An arginine stands out in this site on archaeal SepF, a cell division protein. It projects from a strand beside a hydrophobic patch, offering both a long aliphatic stem for packing and a charged tip for polar bonds.

The target sequence: MEKQQEKTIYLKAYPIRSYDDVKRIKDDVSSGNIVIIRFTPLVKKSLDELSKSVDELYKFVMALGGDIARLGEDRIVITPPGIKIYRESGLKY

The starting design, a 67-residue minibinder: MAKKKKKKKKKLTKEELAELFLEFLKKLEEEGDVEKVLEEFMEKYGLTDEQAELFRKMYLKILKFPR

This is the structural model for those sequences.
């Protein structure tokens, strides 16, 4: 029996192209993976769908105990429980 | 080949709205005052109240965190 964590945690990055992709994102995060979505394609398709997707992902993350934040200009990172997104208000070296 | 001058009463296309949203996020990096930028965008680009509220909600809810 291995006491060290052997489970691979994936960092999965892919676009969100429609609201239907939310299920896959939830499944990936629920499986213990970090998901980075590029939301530009969904912005171009429908801001209403993006809004619905972001709202649902936010509620999902809050219920799951994970974290969610914007990453760069056009990406959102979603993390499972136990992985927090570090937020720093200033530039540090 | 951009013959866009005849649309004086602009209705934002989906493409225009999408680009404005991305510009809005970029402008907020510089300004930081979401209401000021929204008013500017509404006046300059003709956002509806509903579109401006959509921008606000998305930004304040999840997208305002540092990159």
């Amino acid at each position: 029996m291995e006491k060290q964590q052997e489970k691979t945690i994936y960092l999965k990055a892919y676009p969100i192209r429609s609201y239907d992709d939310v299920k896959r994102i939830k499944d990936d995060v629920s499986s213990g993976n970090i998901v980075i979505i590029r939301f530009t394609p969904l912005v171009k398709k429908s801001l209403d769908e993006l809004s619905k997707s972001v709202d649902e992902l936010y509620k999902f993350v809050m219920a799951l105990g994970g974290d969610i934040a914007r990453l760069g200009e056009d990406r959102i990172v979603i993390t499972p429980p136990g992985i927090k997104i570090y937020r720093e208000s200033g530039l540090k070296y | 080949m951009a013959k866009k001058k005849k649309k004086k009463k602009k209705k934002l296309t989906k493409e225009e709205l999408a680009e404005l949203f991305l510009e809005f996020l970029k402008k907020l990096e510089e300004e930081g005052d979401v209401e000021k930028v929204l008013e500017e965008f509404m006046e300059k680009y003709g956002l509806t109240d509903e579109q401006a509220e959509l921008f606000r909600k998305m930004y304040l809810k999840i997208l305002k965190f540092p990159r």

That arginine is target Arg70. At the start, the binder's first helix lays Leu17, Ala18, Phe21 and Leu25 across target Phe39, Val43, Lys44, Leu47 and Arg70. Its third helix sets Phe55, Met58, Ile62, Leu63 and Phe65 against the target's helical face and nearby strands, while binder Lys61 forms a salt bridge with target Asp55. All structures and binding outcomes here are computed, not measured.

## Round 1: binder position 17

With p.Leu17Pro, predicted binding is weaker than for the starting design, which remains the current lead. Binder Leu17 rests against target Leu47, but the variant cannot be placed reliably. Proline lacks a backbone amide hydrogen and may distort the first helix.

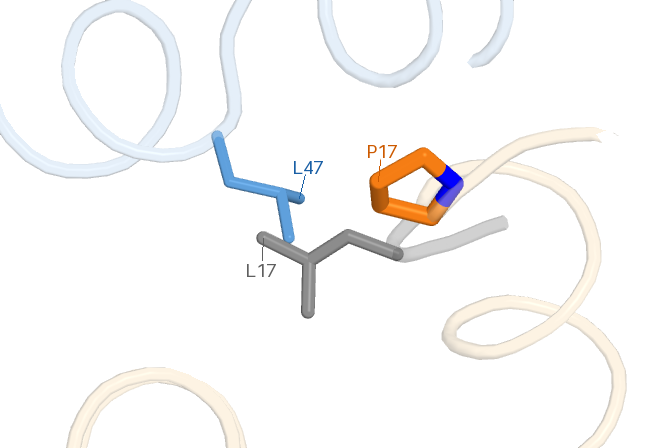
The substitution p.Leu17Pro beside target Leu47, with the old side chain in gray, the new one in orange and the target residue in blue. Dashes in these pictures mark polar contacts in a single prediction; the description keeps to bonds found in a majority of the models.

## Round 2: binder positions 22, 54 and 58

The combination p.Leu22Ala, p.Leu54Phe and p.Met58Glu underperforms in silico and is dropped. Binder Leu22 and Leu54 only graze the target, whereas Met58 lies against target Leu50 and Ser51. A carboxylate in that partly hydrophobic spot could be costly, but no trustworthy model of the new complex is available to separate the effects.

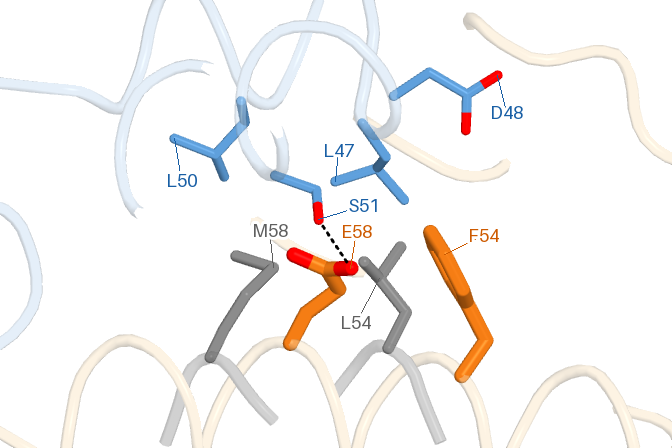
The substitutions p.Met58Glu and p.Leu54Phe with target Leu47, Asp48, Leu50 and Ser51.

## Round 3: binder position 18

After p.Ala18Gly, predicted binding is stronger, and the variant becomes the current lead. The alanine sits against target Val43 and Lys44, which glycine only brushes. Binder Glu19 now settles onto target Lys44, while binder Leu63 and Phe65 lose their packing with target Arg70 and Arg87, respectively. Glycine usually destabilizes a helix, but removing the methyl group may let this one seat more favorably.

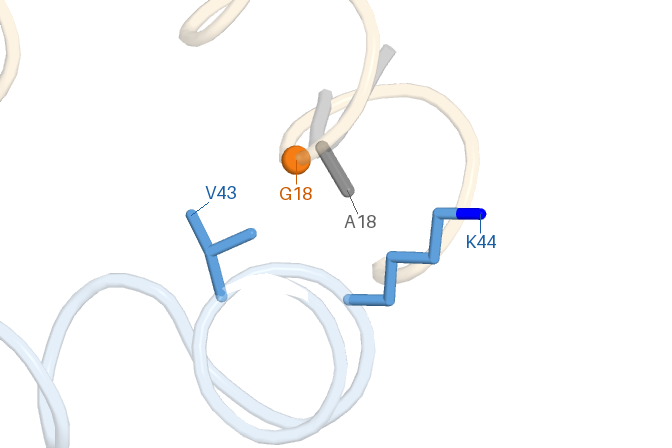
The substitution p.Ala18Gly next to target Val43 and Lys44.

## Round 4: binder positions 21, 25 and 54

Together, p.Phe21Leu, p.Leu25Glu and p.Leu54His make predicted binding much weaker. In the current lead, which is retained, binder Phe21 covers target Val43 and Leu47, binder Leu25 meets target Arg70, and binder Leu54 meets target Leu47 and Asp48. The variant's placement is uncertain, so lost hydrophobic coverage is only a plausible explanation.

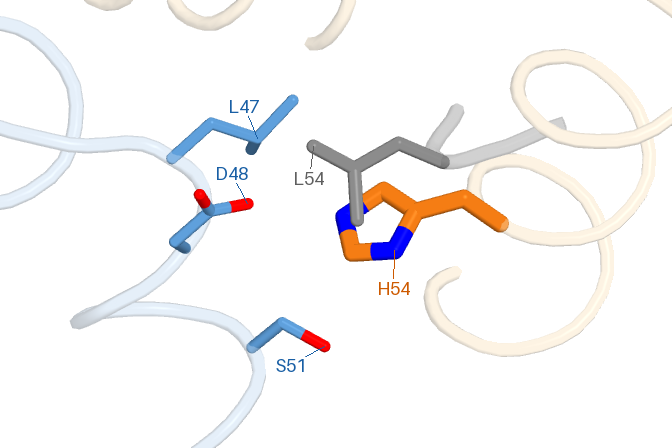
The substitution p.Leu54His with target Leu47, Asp48 and Ser51.

## Round 5: binder positions 14, 61 and 65

The set p.Lys14Asn, p.Lys61Pro and p.Phe65Tyr leaves predicted binding about the same and is not kept. Binder Asn14 replaces packing against target Lys45 with a hydrogen bond to its backbone. The proline gives up the salt bridge to target Asp55 and leans on Tyr58, while the ring at position 65 moves from target Tyr58, Ile68 and Ala69 to Arg87. Gains and losses may cancel.

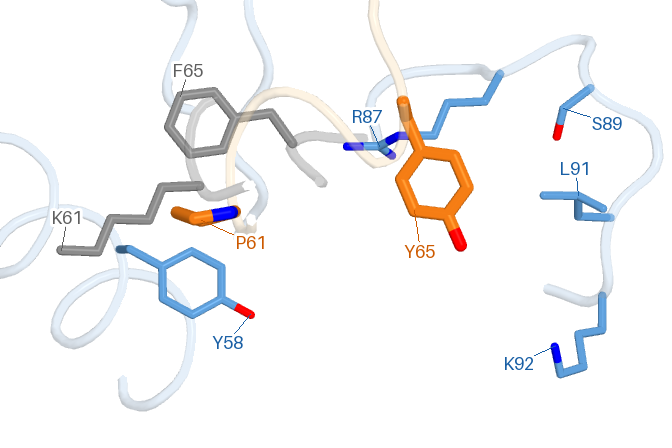
The substitutions p.Phe65Tyr and p.Lys61Pro near target Tyr58 and Arg87, with the old binder overlaid on the new pose.

## Round 6: binder positions 61, 64 and 65

A variant with p.Lys61Arg, p.Lys64Arg and p.Phe65Met outperforms the current lead in silico and replaces it. Binder Arg61 keeps the salt bridge to target Asp55, and position 64 still makes no lasting contact. The methionine lies against target Arg70, whereas the phenylalanine meets Tyr58, Ile68 and Ala69. Arginine's broad charged group or methionine's flexibility could help, but neither is tested alone.

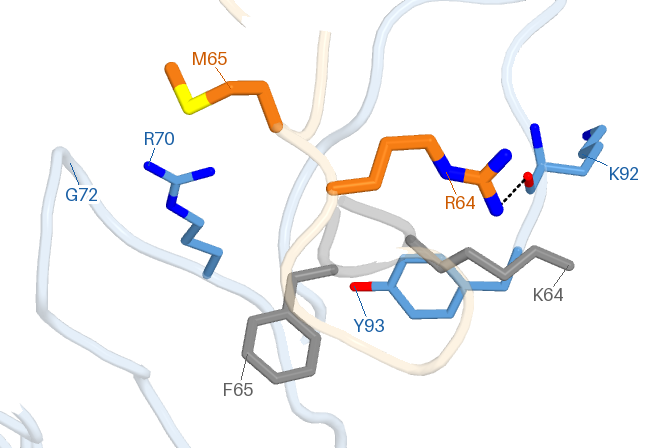
The substitutions p.Phe65Met and p.Lys64Arg near target Arg70, Gly72, Lys92 and Tyr93, with the old binder overlaid on the new pose.

## Round 7: binder positions 26, 50 and 58

Introducing p.Lys26Arg, p.Glu50Asp and p.Met58Leu weakens predicted binding, so the current lead stands. Binder Lys26 forms a salt bridge with target Glu73, which the arginine hardly reaches. Position 50 has no stable contact either way, and both side chains at 58 meet target Leu47, Leu50 and Ser51. The lost bridge is the likeliest cost: conserving charge need not conserve geometry.

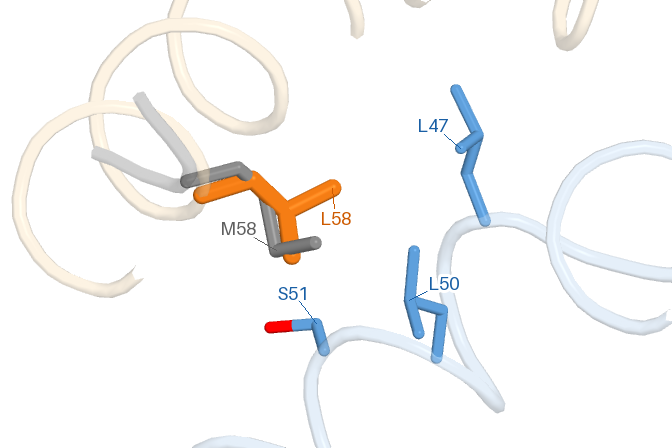
The substitution p.Met58Leu with target Leu47, Leu50 and Ser51.

## Round 8: binder positions 61, 63 and 64

With p.Arg61Phe, p.Leu63Phe and p.Arg64Glu, the design underperforms by a wide margin in silico and is discarded. Binder Phe61 rests on target Asp55 and Tyr58 but cannot form a salt bridge. Position 63 still meets target Arg70, and 64 remains without a steady partner. Removing positive charge near target Asp55 may contribute, although round 5 tolerates losing that bridge.

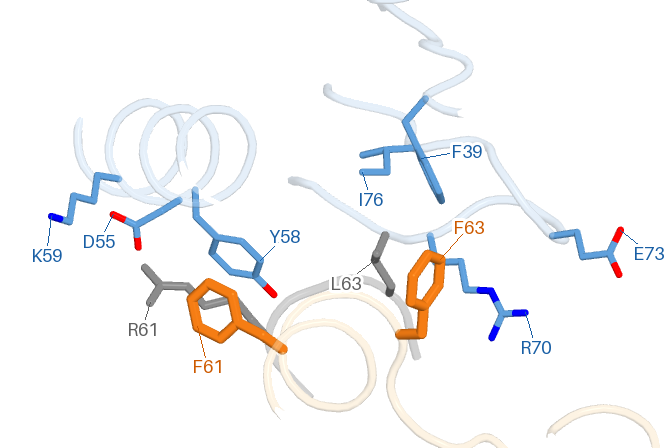
The substitutions p.Arg61Phe and p.Leu63Phe among target residues including Asp55, Tyr58 and Arg70.

## Round 9: binder positions 21, 66 and 67

The substitutions p.Phe21Ala, p.Pro66Trp and p.Arg67Asn give far weaker predicted binding and are not retained. Binder Ala21 keeps target Leu47 but loses Val43, and binder Met58 slips off target Leu47 and Ser51. The tryptophan adds target Ala69 to its contact with Arg70, and the asparagine settles against target Leu91. As in round 4, shrinking binder Phe21 is a reasonable suspect.

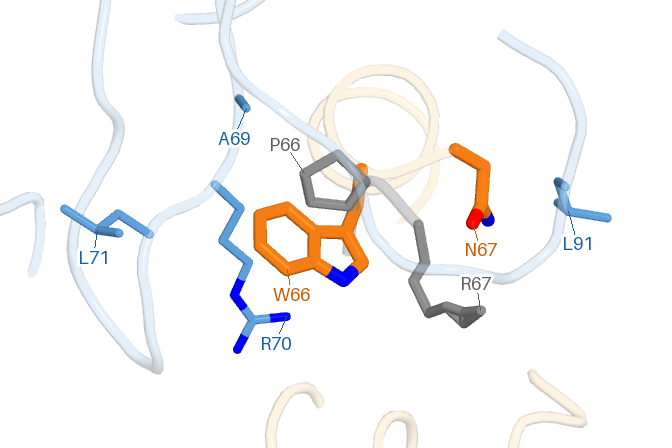
The substitutions p.Pro66Trp and p.Arg67Asn with target Ala69, Arg70, Leu71 and Leu91, the old binder overlaid on the new pose.

## Round 10: binder positions 58, 65 and 67

Combining p.Met58Trp, p.Met65Val and p.Arg67Tyr sharply weakens predicted binding, and the current lead holds. The tryptophan keeps methionine's partners and adds target Val54, but binder Leu54 loses target Asp48. The valine meets target Ile68 and Ala69 instead of Arg70, and the tyrosine finds no consistent partner. The bulky indole may force its neighbors to shift.

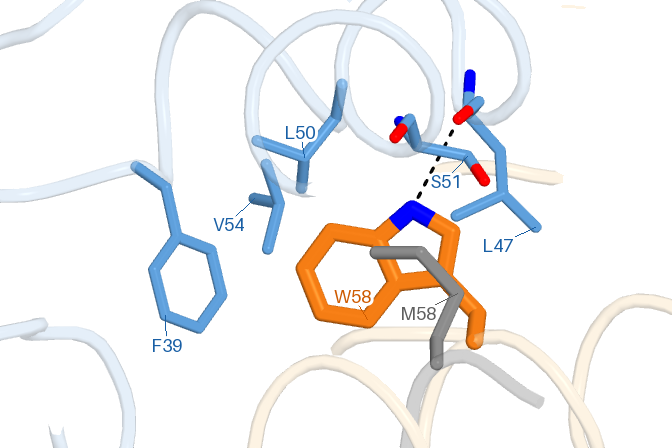
The substitution p.Met58Trp with target Phe39, Leu47, Leu50, Ser51 and Val54.

## Round 11: binder position 14

On its own, p.Lys14Gln underperforms heavily in silico and is set aside. Both side chains skim target Val43, Lys44 and Lys45, with glutamine also brushing Ser46 and Leu47. The backbone of binder Leu25 gains a hydrogen bond to target Arg70. These contacts do not explain the drop.

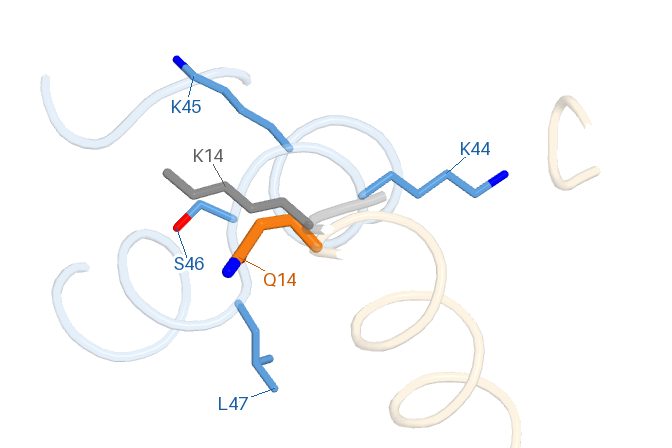
The substitution p.Lys14Gln beside target Lys44, Lys45, Ser46 and Leu47.

## Round 12: binder positions 63, 64 and 65

For p.Leu63Phe, p.Arg64Ala and p.Met65Ile, predicted binding is weaker, leaving the current lead in place. Binder Phe63 adds packing with target Phe39 and Ile76, plus a backbone hydrogen bond to Arg70. Position 65 exchanges target Arg70 for Ala69, and 64 stays unengaged. The richer contacts offer no clear reason for the loss.

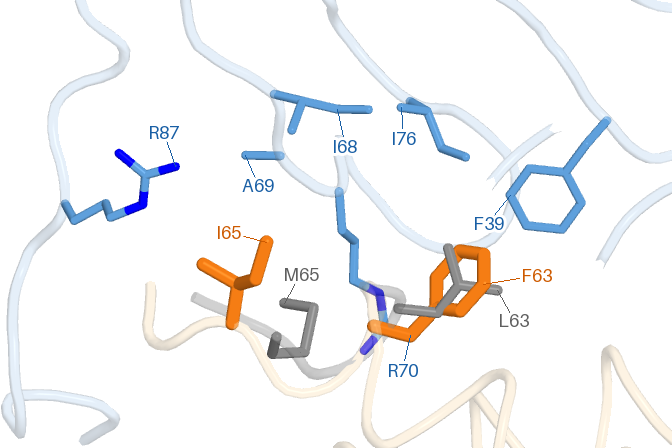
The substitutions p.Met65Ile and p.Leu63Phe near target Phe39, Ala69, Arg70 and Ile76, with the old binder overlaid on the new pose.

## Round 13: binder position 22

The single substitution p.Leu22Met underperforms in silico and is dropped. Methionine keeps leucine's contacts with target Phe39 and Val43 and extends to Glu73 and Asp74. Those acidic loop residues may be poor partners for a longer nonpolar chain.

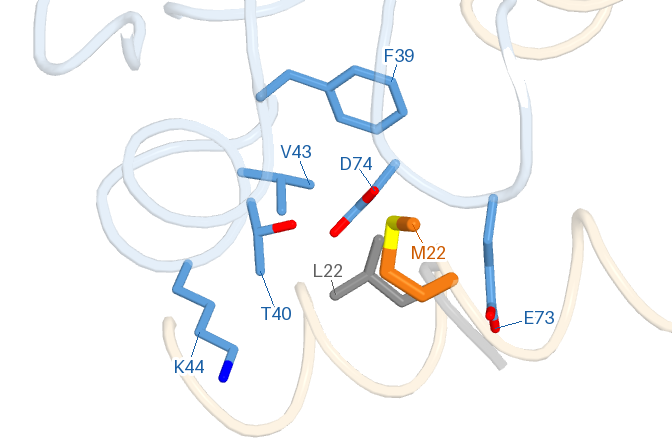
The substitution p.Leu22Met among target residues including Phe39, Val43, Glu73 and Asp74.

## Round 14: binder positions 58 and 66

Pairing p.Met58Leu with p.Pro66Asn strengthens predicted binding, and both are carried forward. Binder Leu58 keeps target Leu50 and Ser51 but releases Leu47. The asparagine only grazes target Arg70 and Arg87, where proline presses against Arg70. Binder Arg61 gains a hydrogen bond to the backbone of target Ser51, and binder Met65 reaches target Val54. Removing proline may let the end of the third helix resettle. The leucine also appears in the weaker variant of round 7, so its own effect is unclear.

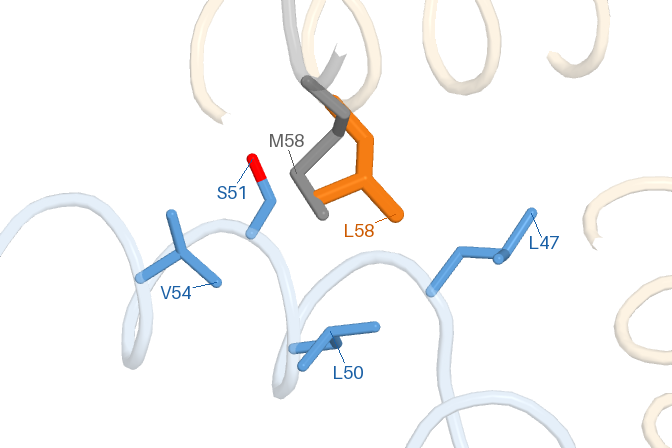
The substitution p.Met58Leu with target Leu47, Leu50, Ser51 and Val54.

## Round 15: binder positions 14, 29 and 54

The trio p.Lys14Gln, p.Glu29Asp and p.Leu54Lys outperforms the current lead in silico and takes its place. Binder Lys54 keeps the packing against target Asp48 and adds a salt bridge, while binder Asp29 preserves the bridge to target Arg70. Position 14 loosens from target Lys45, and binder Leu17 loses target Leu47. Since the glutamine alone is strongly unfavorable in round 11, the new charge pair is a more plausible source of the gain.

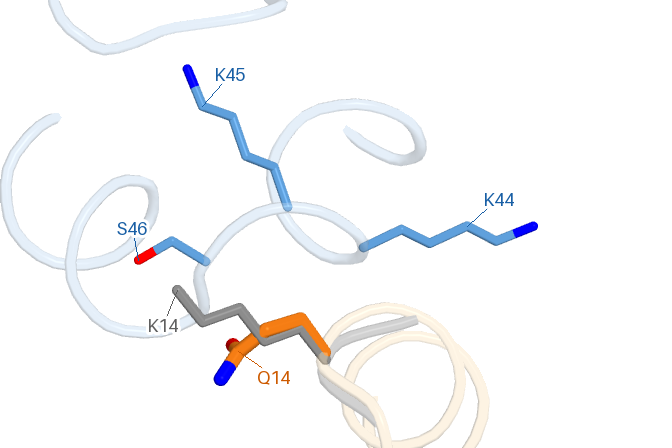
The substitution p.Lys14Gln beside target Lys44, Lys45 and Ser46.

## Round 16: binder position 15

With p.Glu15Asp, predicted binding is essentially unchanged, and glutamate stays. Both residues make a main-chain hydrogen bond with the backbone of target Lys44. Aspartate swaps packing against that lysine for a salt bridge, apparently an even trade.

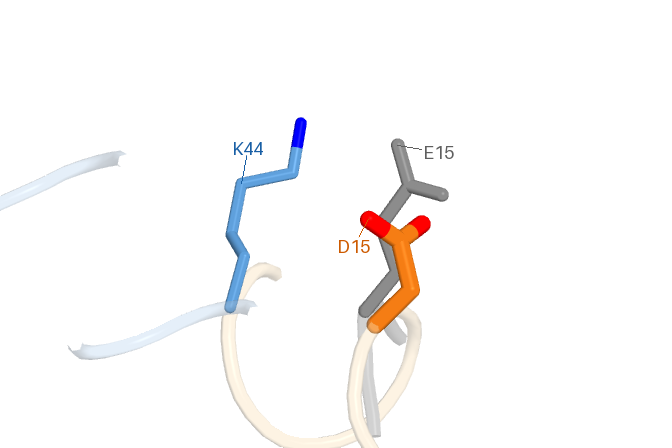
The substitution p.Glu15Asp next to target Lys44.

## Round 17: binder positions 61 and 67

Applying p.Arg61Asn and p.Arg67Val makes predicted binding much weaker, and neither is kept. Binder Arg61 hydrogen-bonds to the side chain and backbone of target Ser51 and forms a salt bridge with Asp55. The shorter, neutral asparagine manages only a hydrogen bond to Asp55, and binder Arg64 loses target Tyr58. These losses seem to outweigh the valine's new backbone hydrogen bond with target Arg70 and packing against Leu71 and Ile85.

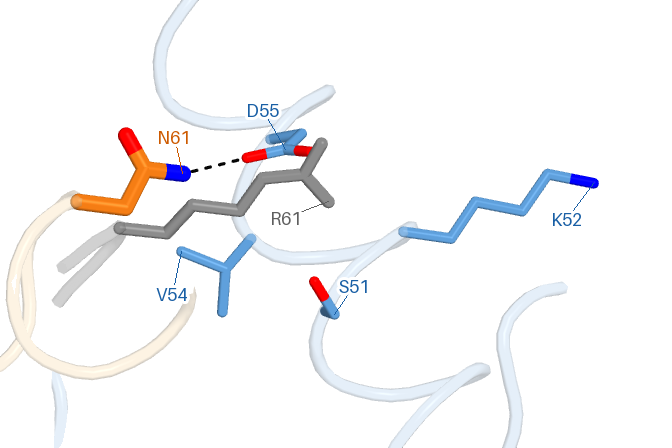
The substitution p.Arg61Asn with target Ser51, Lys52, Val54 and Asp55.

## Round 18: binder position 25

The p.Leu25Gln variant performs about level with the current lead in silico and is not adopted. Leucine lies against target Phe39 and Arg70. Glutamine loses Phe39 but stays on Arg70, adding hydrogen bonds to it and to the backbone of target Glu73. Polar bonds appear to compensate for the lost hydrophobic contact.

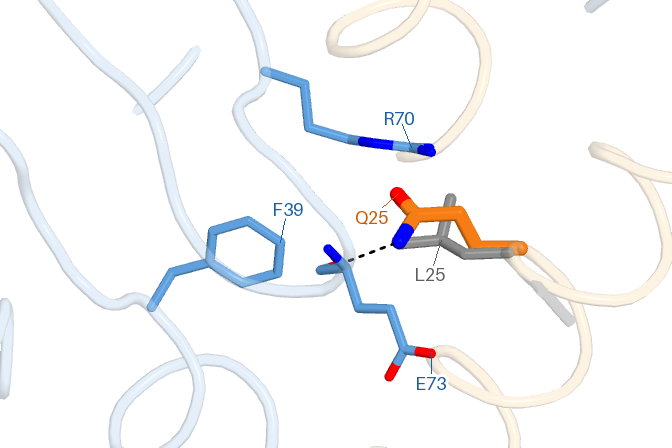
The substitution p.Leu25Gln with target Phe39, Arg70 and Glu73.

The best design overall is the one from round 15, with far stronger predicted binding than the start and a confidently modelled interface. It carries p.Lys14Gln, p.Ala18Gly, p.Glu29Asp, p.Leu54Lys, p.Met58Leu, p.Lys61Arg, p.Lys64Arg, p.Phe65Met and p.Pro66Asn.

Its sequence: MAKKKKKKKKKLTQEELGELFLEFLKKLDEEGDVEKVLEEFMEKYGLTDEQAEKFRKLYLRILRMNR

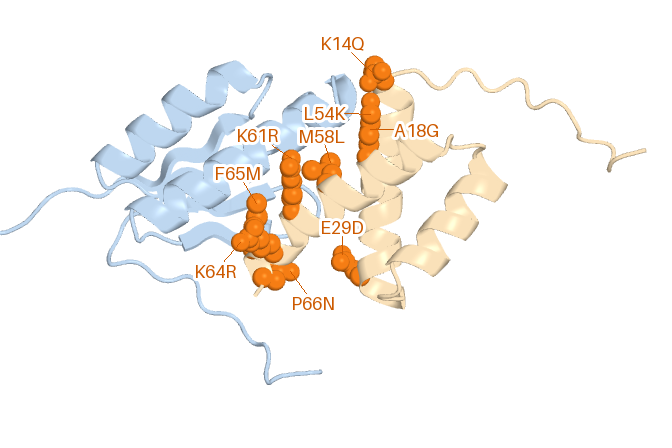
The whole final complex, with the target in pale blue, the binder in pale orange and side chains that differ from the start as orange spheres.

The predictions favor a hydrophobic center built from two binder helices. Binder Phe21, Leu22 and Phe55 cover target Val43 and Leu47, a medium-sized Leu58 fits against target Leu50 and Ser51, and a flexible Met65 reaches target Val54, Ile68, Ala69 and Ile76. Glycine at binder position 18, facing target Val43 and Lys44, is the only gain traced to a single substitution.

Around that center, they favor complementary charges: binder Glu19 for target Lys44, binder Asp29 for target Arg70, binder Lys54 for target Asp48, and binder Arg61 for target Asp55, with hydrogen bonds to Ser51 as well. Binder position 15 accepts either acidic residue, and 25 accepts leucine or glutamine.

In the binder, the predictions disfavor proline at 17, methionine at 22 and glutamine introduced alone at 14. With less certainty, because the substitutions come in groups, they also argue against shrinking Phe21, placing glutamate or tryptophan at 58, replacing Arg61 with phenylalanine or asparagine, and enlarging Leu63 to phenylalanine.